Side-chain swaps in a minibinder against a 3'-5' exonuclease domain-containing protein

The starting design was a helical minibinder of 64 residues that laid its second and third helices against a 3'-5' exonuclease domain-containing protein from Saliceae. Every structure and binding outcome described here was computed, and none was measured.

Target sequence, possibly one domain of the protein: MKSFSLRSICLGGNDLEGVEIFDVQCDNMRCAATVTSNAARLMDLIGSLCRLVTNPDSGTRLRVSMDMIRDKPVDDDAKVDPPVTLQFCYEHFCIIYHVNAPDNFPTSSLENFLNHDCIDFFGFEMKPKVEHLRRAYNLVVKNWFDIPSEARLSNPARFGDKVDLSLQEMVSMEFSREYSKATDLLQSKWRSSKLSTDQVIYAALDCYFAYKFAVRVSICPRSD

Starting binder: DLKKAYYRQLGIPETMPVILKLSKKINELEIKYNNDYDKLKDPFEEFFDLAEIILEAILEKAKQ

This is the structural model for those sequences.
Amino acid sequence: MKSFSLRSICLGGNDLEGVEIFDVQCDNMRCAATVTSNAARLMDLIGSLCRLVTNPDSGTRLRVSMDMIRDKPVDDDAKVDPPVTLQFCYEHFCIIYHVNAPDNFPTSSLENFLNHDCIDFFGFEMKPKVEHLRRAYNLVVKNWFDIPSEARLSNPARFGDKVDLSLQEMVSMEFSREYSKATDLLQSKWRSSKLSTDQVIYAALDCYFAYKFAVRVSICPRSD
Amino acid sequence: DLKKAYYRQLGIPETMPVILKLSKKINELEIKYNNDYDKLKDPFEEFFDLAEIILEAILEKAKQ
């Protein structure tokens, strides 16, 4: 069993500010996870990232990993349920937006961030995630990359023959460690007023490991 | 504590480059020490202290 260490810090009082920060650790992998269900706070957090690339003359680009969790499977024969969390990771920061009700999806907060010319979004199963954002919310992710696909293209000797290349398998290969999560969390109740500590860890670590993998194996558009 | 008070006065535009430099340094140390927790502990504590200051600055800006 993998041990997890979590430190929860509530800054500026309770939920009136709408943001919590967690010290998320899995063995010797560690990140700061900032959690909010307030769209304005999400905009403040991602705005800090956008400011890193507001000068287009600099040629600077950001590599941001992206993930989402759904309460139940998407049903093509019925109304598509929105995600219950959105995660964005850059360096040792993970931003988690908690969609604690279906009508709290932060569409306007995400518009400029996802469509940003200078931000490259990476993740697993990116095509269906990007399509869902487009169809359900009219959100365009301008520059997106599927991590397994990019890994096969950039390093075919290591990844070219892998038919199914999961996050768990890539973490095992690149960082020489087992990574597993309790399946009970997949079935847990994600639309409560607050995420539990275990739910925060669950949401943060997939996105964080995806980021570390993409950086470690040099998955980057300009290395074409 | 004096370091924290200093960064609180500076605000987000000045503090963000510092924390990102520290984050990139941690990436280098992770490789150098093969993710040895004991050698990464102090840099991560400093990183987390600065992350709290940035969050506090975001919250103060939201009150305005």

On the binder's second helix, I19 and L20 rested on a hydrophobic patch of target L52, Y90 and F93. Further along, binder S23, I26 and E30 gathered around H92, a histidine in a target loop, which F44 and F47 of the third helix also reached. That helix continued across the target's strands with F48 and L55, and ended near target V19 and D44. This design was the initial template, meaning the best so far, from which each variant was made and against which it was judged.

The first variant carried two swaps near the binder's C-terminus, I58L and L59K. I58 had touched target D44, and L59 target V19. The predicted effect on binding was strongly favorable, and this became the template. The pose shifted so that L58 lay against target V19 and R41, K59 formed a salt bridge with target E17, and binder M16 reached target F93. Keeping V19 covered while adding a charge pair probably helped, though neither swap was tested alone.

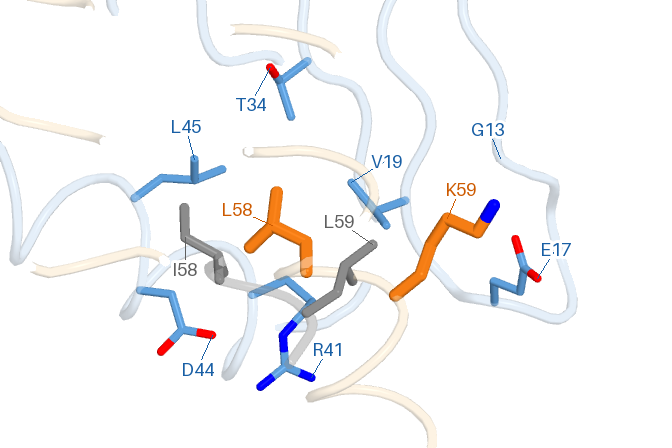
I58L and L59K near target E17, V19, R41 and D44, with old side chains gray, new ones orange and target residues blue. These views use one predicted model apiece and draw its polar contacts as dashes; the text follows the consensus of the predictions, so the two can differ.

I26T put a smaller, polar residue in the second helix, where isoleucine had leaned on target H92. Compared with the template, the variant showed a large loss of predicted affinity. It had no reliable placement on the target, so I can only infer that the histidine ring needs the larger hydrophobic neighbor.

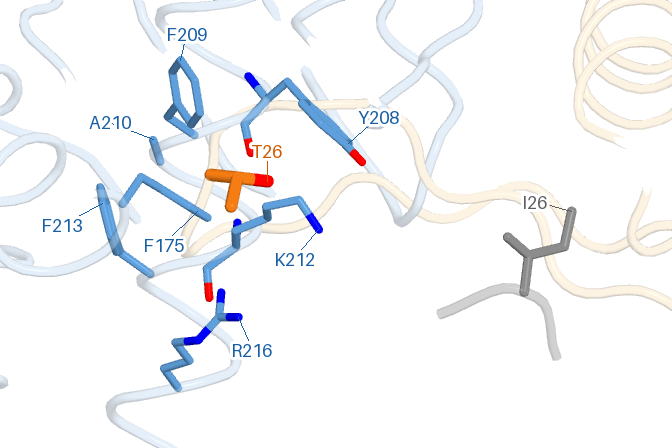
I26T laid onto the template's pose, with target Y208, F209, K212 and F213.

K24R and F44M came together. K24 had touched target E91, while F44 lay against target R30 and H92. With both swaps, binding was expected to be comparable, and the template was kept. R24 stayed on E91 and added a hydrogen bond to target Y90, while M44 held R30 but let go of H92. Both may be tolerated, or a gain may have offset a loss.

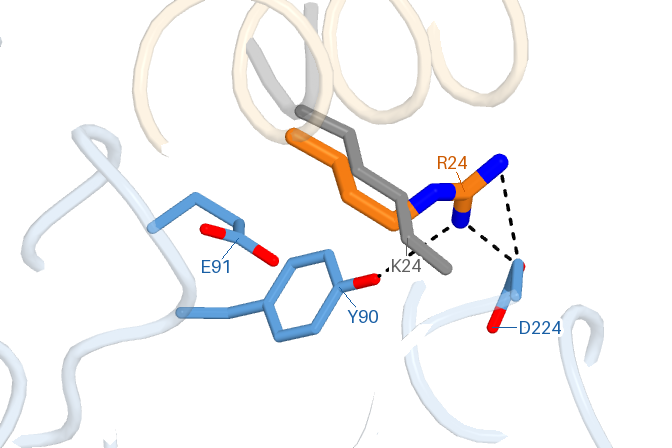
K24R with target Y90, E91 and D224.

L58Y enlarged the side chain resting on target V19 and R41. In the model it produced binding equivalent to the template's, and was not kept. The tyrosine retained both contacts and also reached target D44 and L45, but binder K59 lost its hold on target E17. There seems to be room for a ring here, without net benefit.

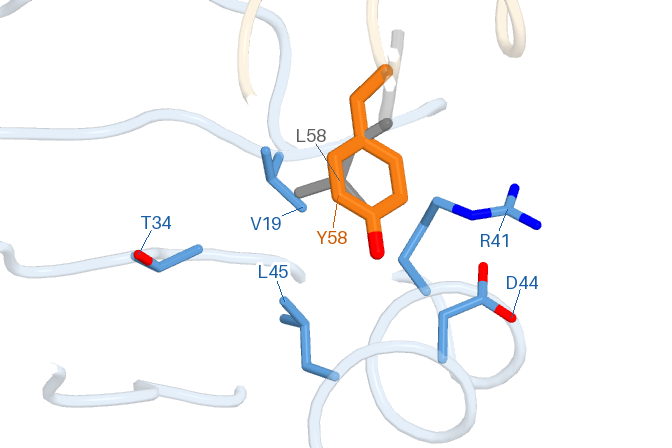
L58Y with target V19, R41, D44 and L45.

E30W replaced a glutamate that hydrogen-bonded to target H92 and formed a salt bridge with target K212. Predicted affinity went down sharply. No dependable bound structure emerged. Tryptophan has neither the charge nor the accepting oxygens of a carboxylate, and its bulk may have added to the problem.

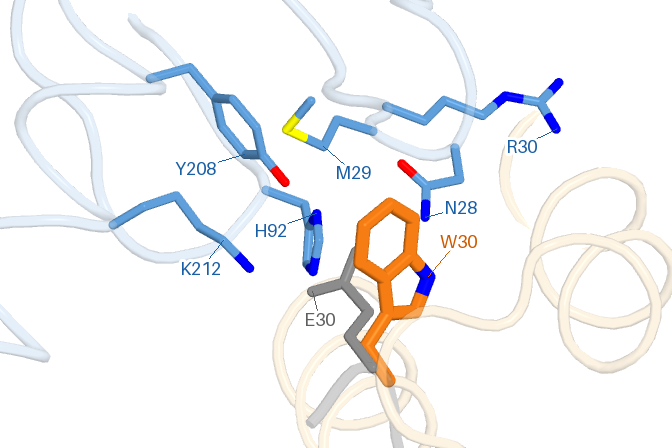
E30W with target R30, H92, Y208 and K212.

E30L exchanged that same partner of target H92 and K212 for a hydrophobic residue closer to its size. Computed binding came out far weaker than the template's. The leucine only grazed H92, and binder S23 lost hydrogen bonds to that histidine too. Since a modest side chain also failed, the missing carboxylate is a likelier cause than bulk alone.

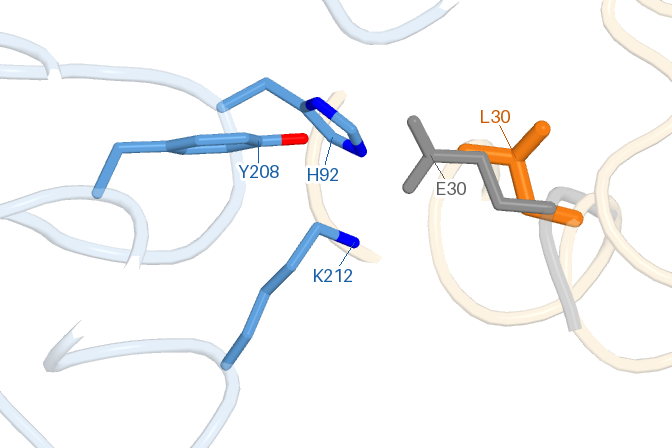
E30L with target H92, Y208 and K212.

The next variant combined P13D and S23A. P13 had no consistent target contact, whereas S23 touched target E91 and made hydrogen bonds with target H92, including its backbone. The prediction for binding was strongly unfavorable. D13 gained a salt bridge to target R51, and A23 still touched E91 and H92, but without the hydrogen bonds. Losing the hydroxyl is a plausible cause, although removing the proline could also have mattered.

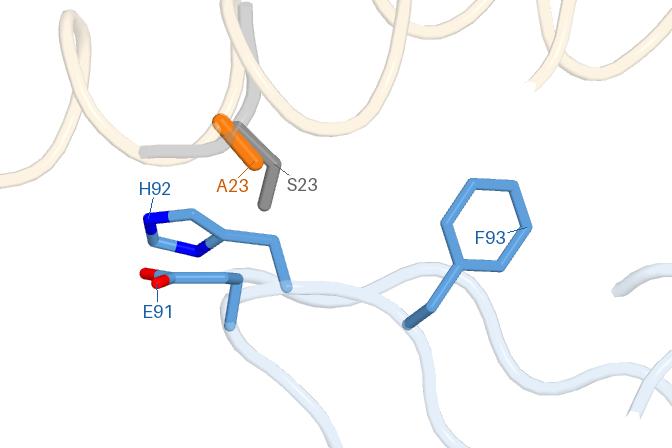
S23A with target E91, H92 and F93.

E30I and F48I altered both binding helices. E30 had engaged target H92 and K212, and F48 had spread over target D23, R30, C31 and A32. Against the template, this binder showed a large drop in modelled affinity, and it could not be placed with confidence. The earlier swaps at position 30 suggest that losing the glutamate could suffice, so the cost of F48I remains unknown.

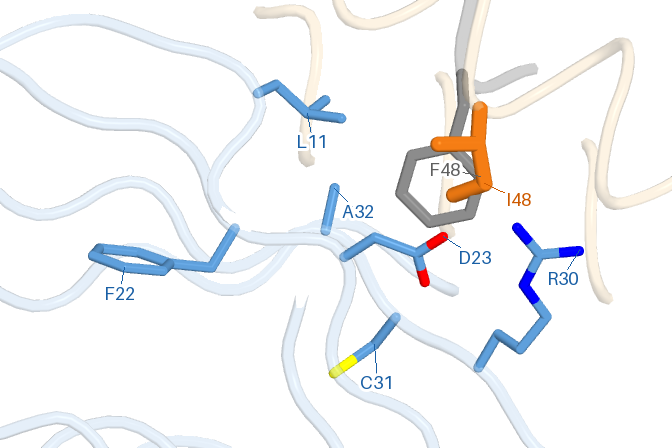
F48I laid onto the template's pose, with target D23, R30, C31 and A32.

F44I replaced the ring lying against target R30 and H92 with a beta-branched side chain. Binding was predicted to be much poorer, with no trustworthy pose to inspect. Methionine had been tolerated here alongside K24R, so aromaticity may not be essential. More likely, isoleucine lacks the reach or flexibility to lie along the target's arginine.

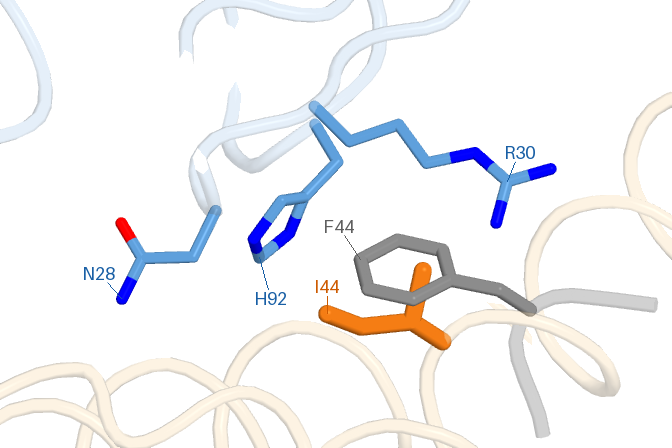
F44I with target N28, R30 and H92.

S23A returned, now with K32E. S23 had hydrogen-bonded to target H92, and K32 had no lasting contact with the target. The pair produced looser predicted binding than the template. A23 again touched target E91 and H92 without hydrogen bonds, and E32 found no partner. Two losses sharing S23A point toward the serine, but this one was milder, so the accompanying swaps probably counted too.

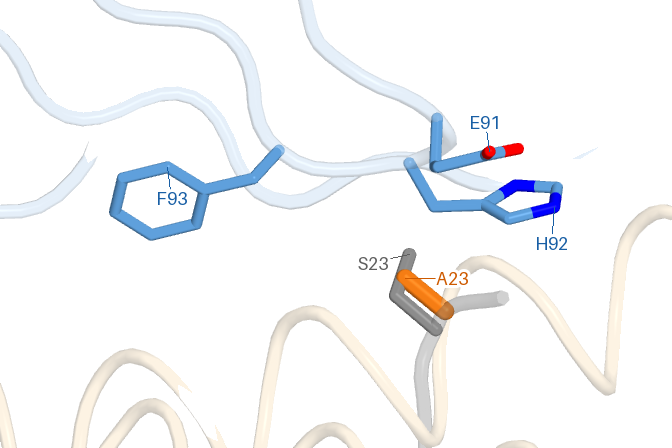
S23A beside target E91, H92 and F93.

S23T and L55W enlarged two interface residues. S23 had bonded to target H92, while L55 sat among target L11, G12, V19, E20 and I21. Predicted affinity fell steeply, and the model settled on no convincing complex. Threonine's extra methyl could crowd the histidine loop, or tryptophan could overfill the leucine's site, and this variant cannot separate the two.

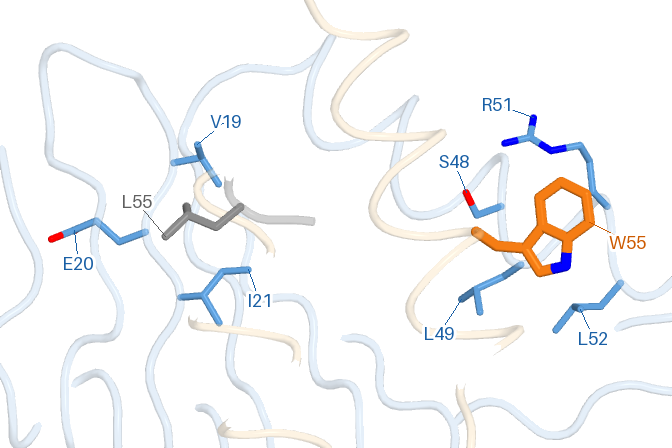
L55W laid onto the template's pose, with target V19, E20 and I21.

F47L and E52I both lay in the third helix, where F47 had contacted target A32 and H92, and E52 target L11. Modelled binding came out much weaker than the template's. I52 kept the L11 contact, but L47 lost A32 and scarcely reached H92. I suspect the missing ring, though that swap was not isolated.

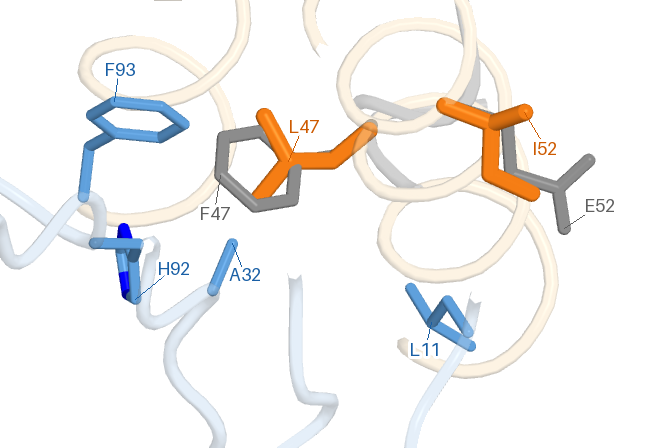
F47L and E52I with target L11, A32, H92 and F93.

F48W widened the ring covering target D23, R30, C31 and A32. The computed effect on binding was strongly unfavorable. Tryptophan kept all those neighbors and added target L11, while binder K59 lost its salt bridge to target E17. That bridge had also gone with L58Y at no net cost, so the contacts explain little. The larger ring may simply fit with strain.

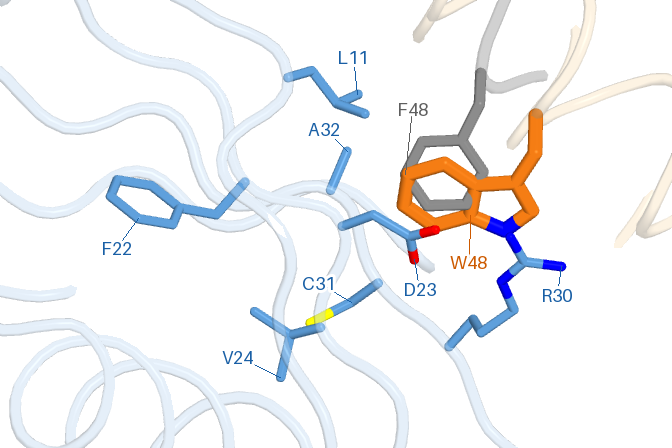
F48W with target L11, D23, R30, C31 and A32.

N27G removed a second-helix side chain that only brushed target E91 and H92 in the template. The variant showed a gain in predicted affinity and became the new template, with I58L and L59K retained. Glycine likewise made little contact. At the far end, binder A62 and K63 met target E17, while binder K59 lost its salt bridge. The local contacts do not explain the gain. Glycine usually destabilizes a helix, but here less bulk may have let the binder settle differently.

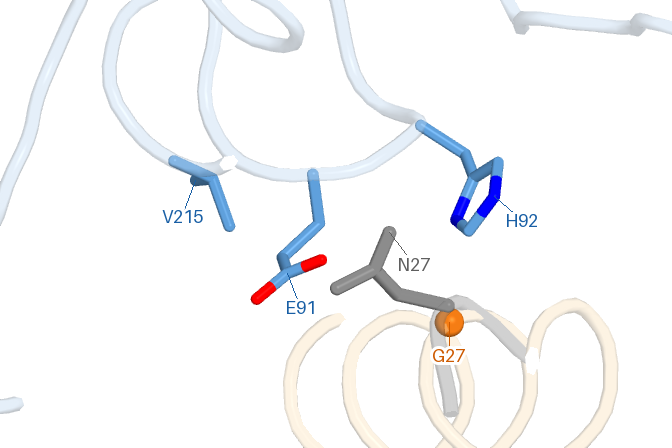
N27G with target E91, H92 and V215.

F47Y added a hydroxyl to the ring lying on target A32 and H92. Binding was expected to be poorer than for the new template. The tyrosine kept both contacts and hydrogen-bonded to the backbone of target H92 and F93, but binder I19 came away from F93. The new bonds may not have repaid the cost of stripping water from the hydroxyl and disturbing nearby packing.

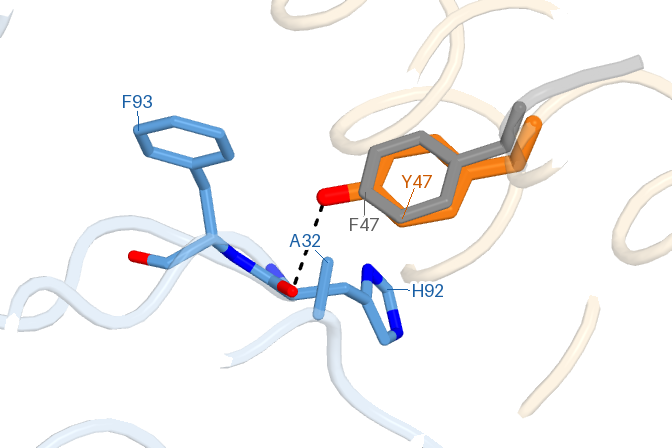
F47Y with target A32, H92 and F93.

I12R and K63Y changed two peripheral positions. I12 had glanced against target S48, and K63 had touched target E17. Together they produced far looser binding in the model, with no credible pose. Arginine might disrupt the binder's own hydrophobic packing, and tyrosine removes a positive charge near E17, but neither idea could be checked against contacts.

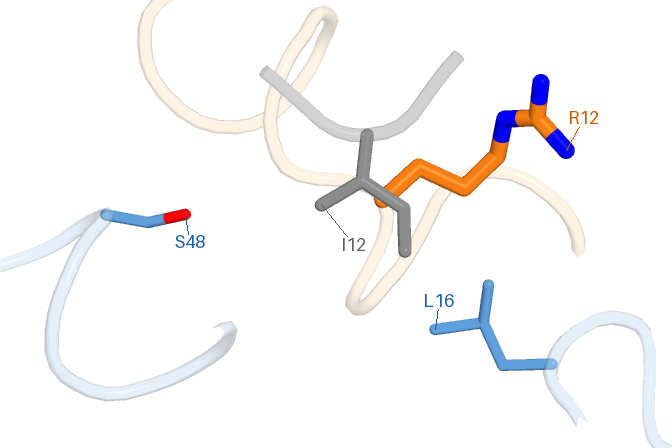
I12R with target L16 and S48.

L58H and K63H introduced histidines where L58 had rested on target V19 and R41, and K63 on target E17. Predicted affinity went down a long way. H58 kept its neighbors, hydrogen-bonded to R41 and touched target D44, which binder K61 no longer did. H63 made no stable contact. A polar ring against valine and a lost charge near E17 could each have contributed.

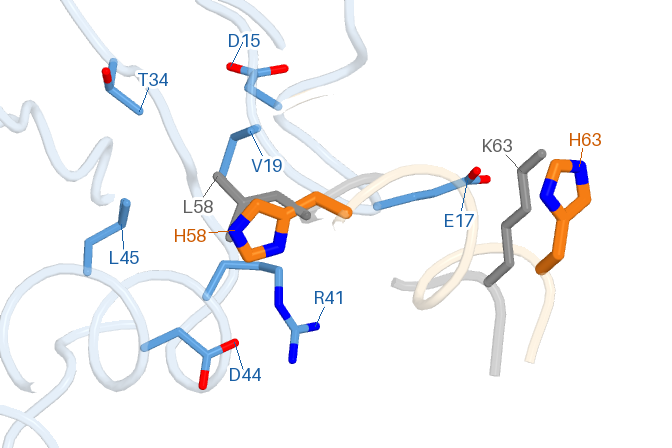
L58H and K63H with target E17, V19, R41 and D44.

The best design overall carried I58L, L59K and N27G. Its predicted binding was far better than the starting design's, and its interface was modelled with confidence.

Final binder: DLKKAYYRQLGIPETMPVILKLSKKIGELEIKYNNDYDKLKDPFEEFFDLAEIILEALKEKAKQ

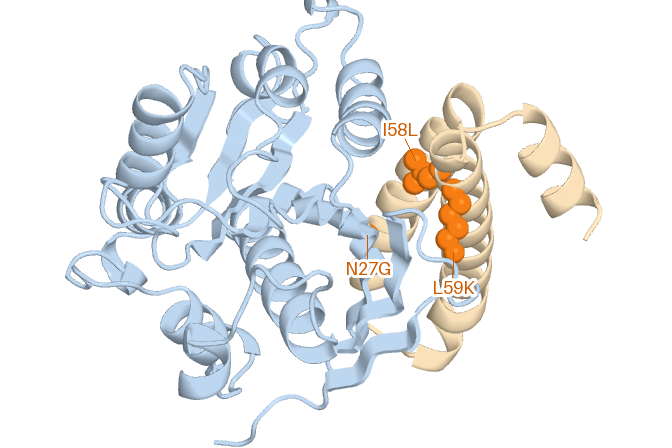
The whole final complex, with the target pale blue, the binder pale orange and the changes N27G, I58L and L59K as orange spheres.

The predictions favor a binder that surrounds target H92 with a small hydroxyl at position 23, a substantial hydrophobic residue at 26, a carboxylate at 30 and phenylalanine at 47. Nearby, they prefer glycine to asparagine at 27. Binder M16, I19 and L20 cover the patch around target F93, though they were never varied. Across the target's strands, the favored binder has a long nonpolar side chain at 44, phenylalanine at 48 and leucine at 55. At its C-terminus, leucine or tyrosine at 58 covers target V19, with lysines close to target E17. The preferences at binder positions 23, 55, 59 and 63 rest only on paired swaps.

The predictions argue against hydrophobic replacements for binder E30, threonine at 26, isoleucine at 44 and larger aromatics at 47 or 48. They also caution against choosing a swap for an added hydrogen bond or salt bridge alone, since several variants gained one and still ranked below their template.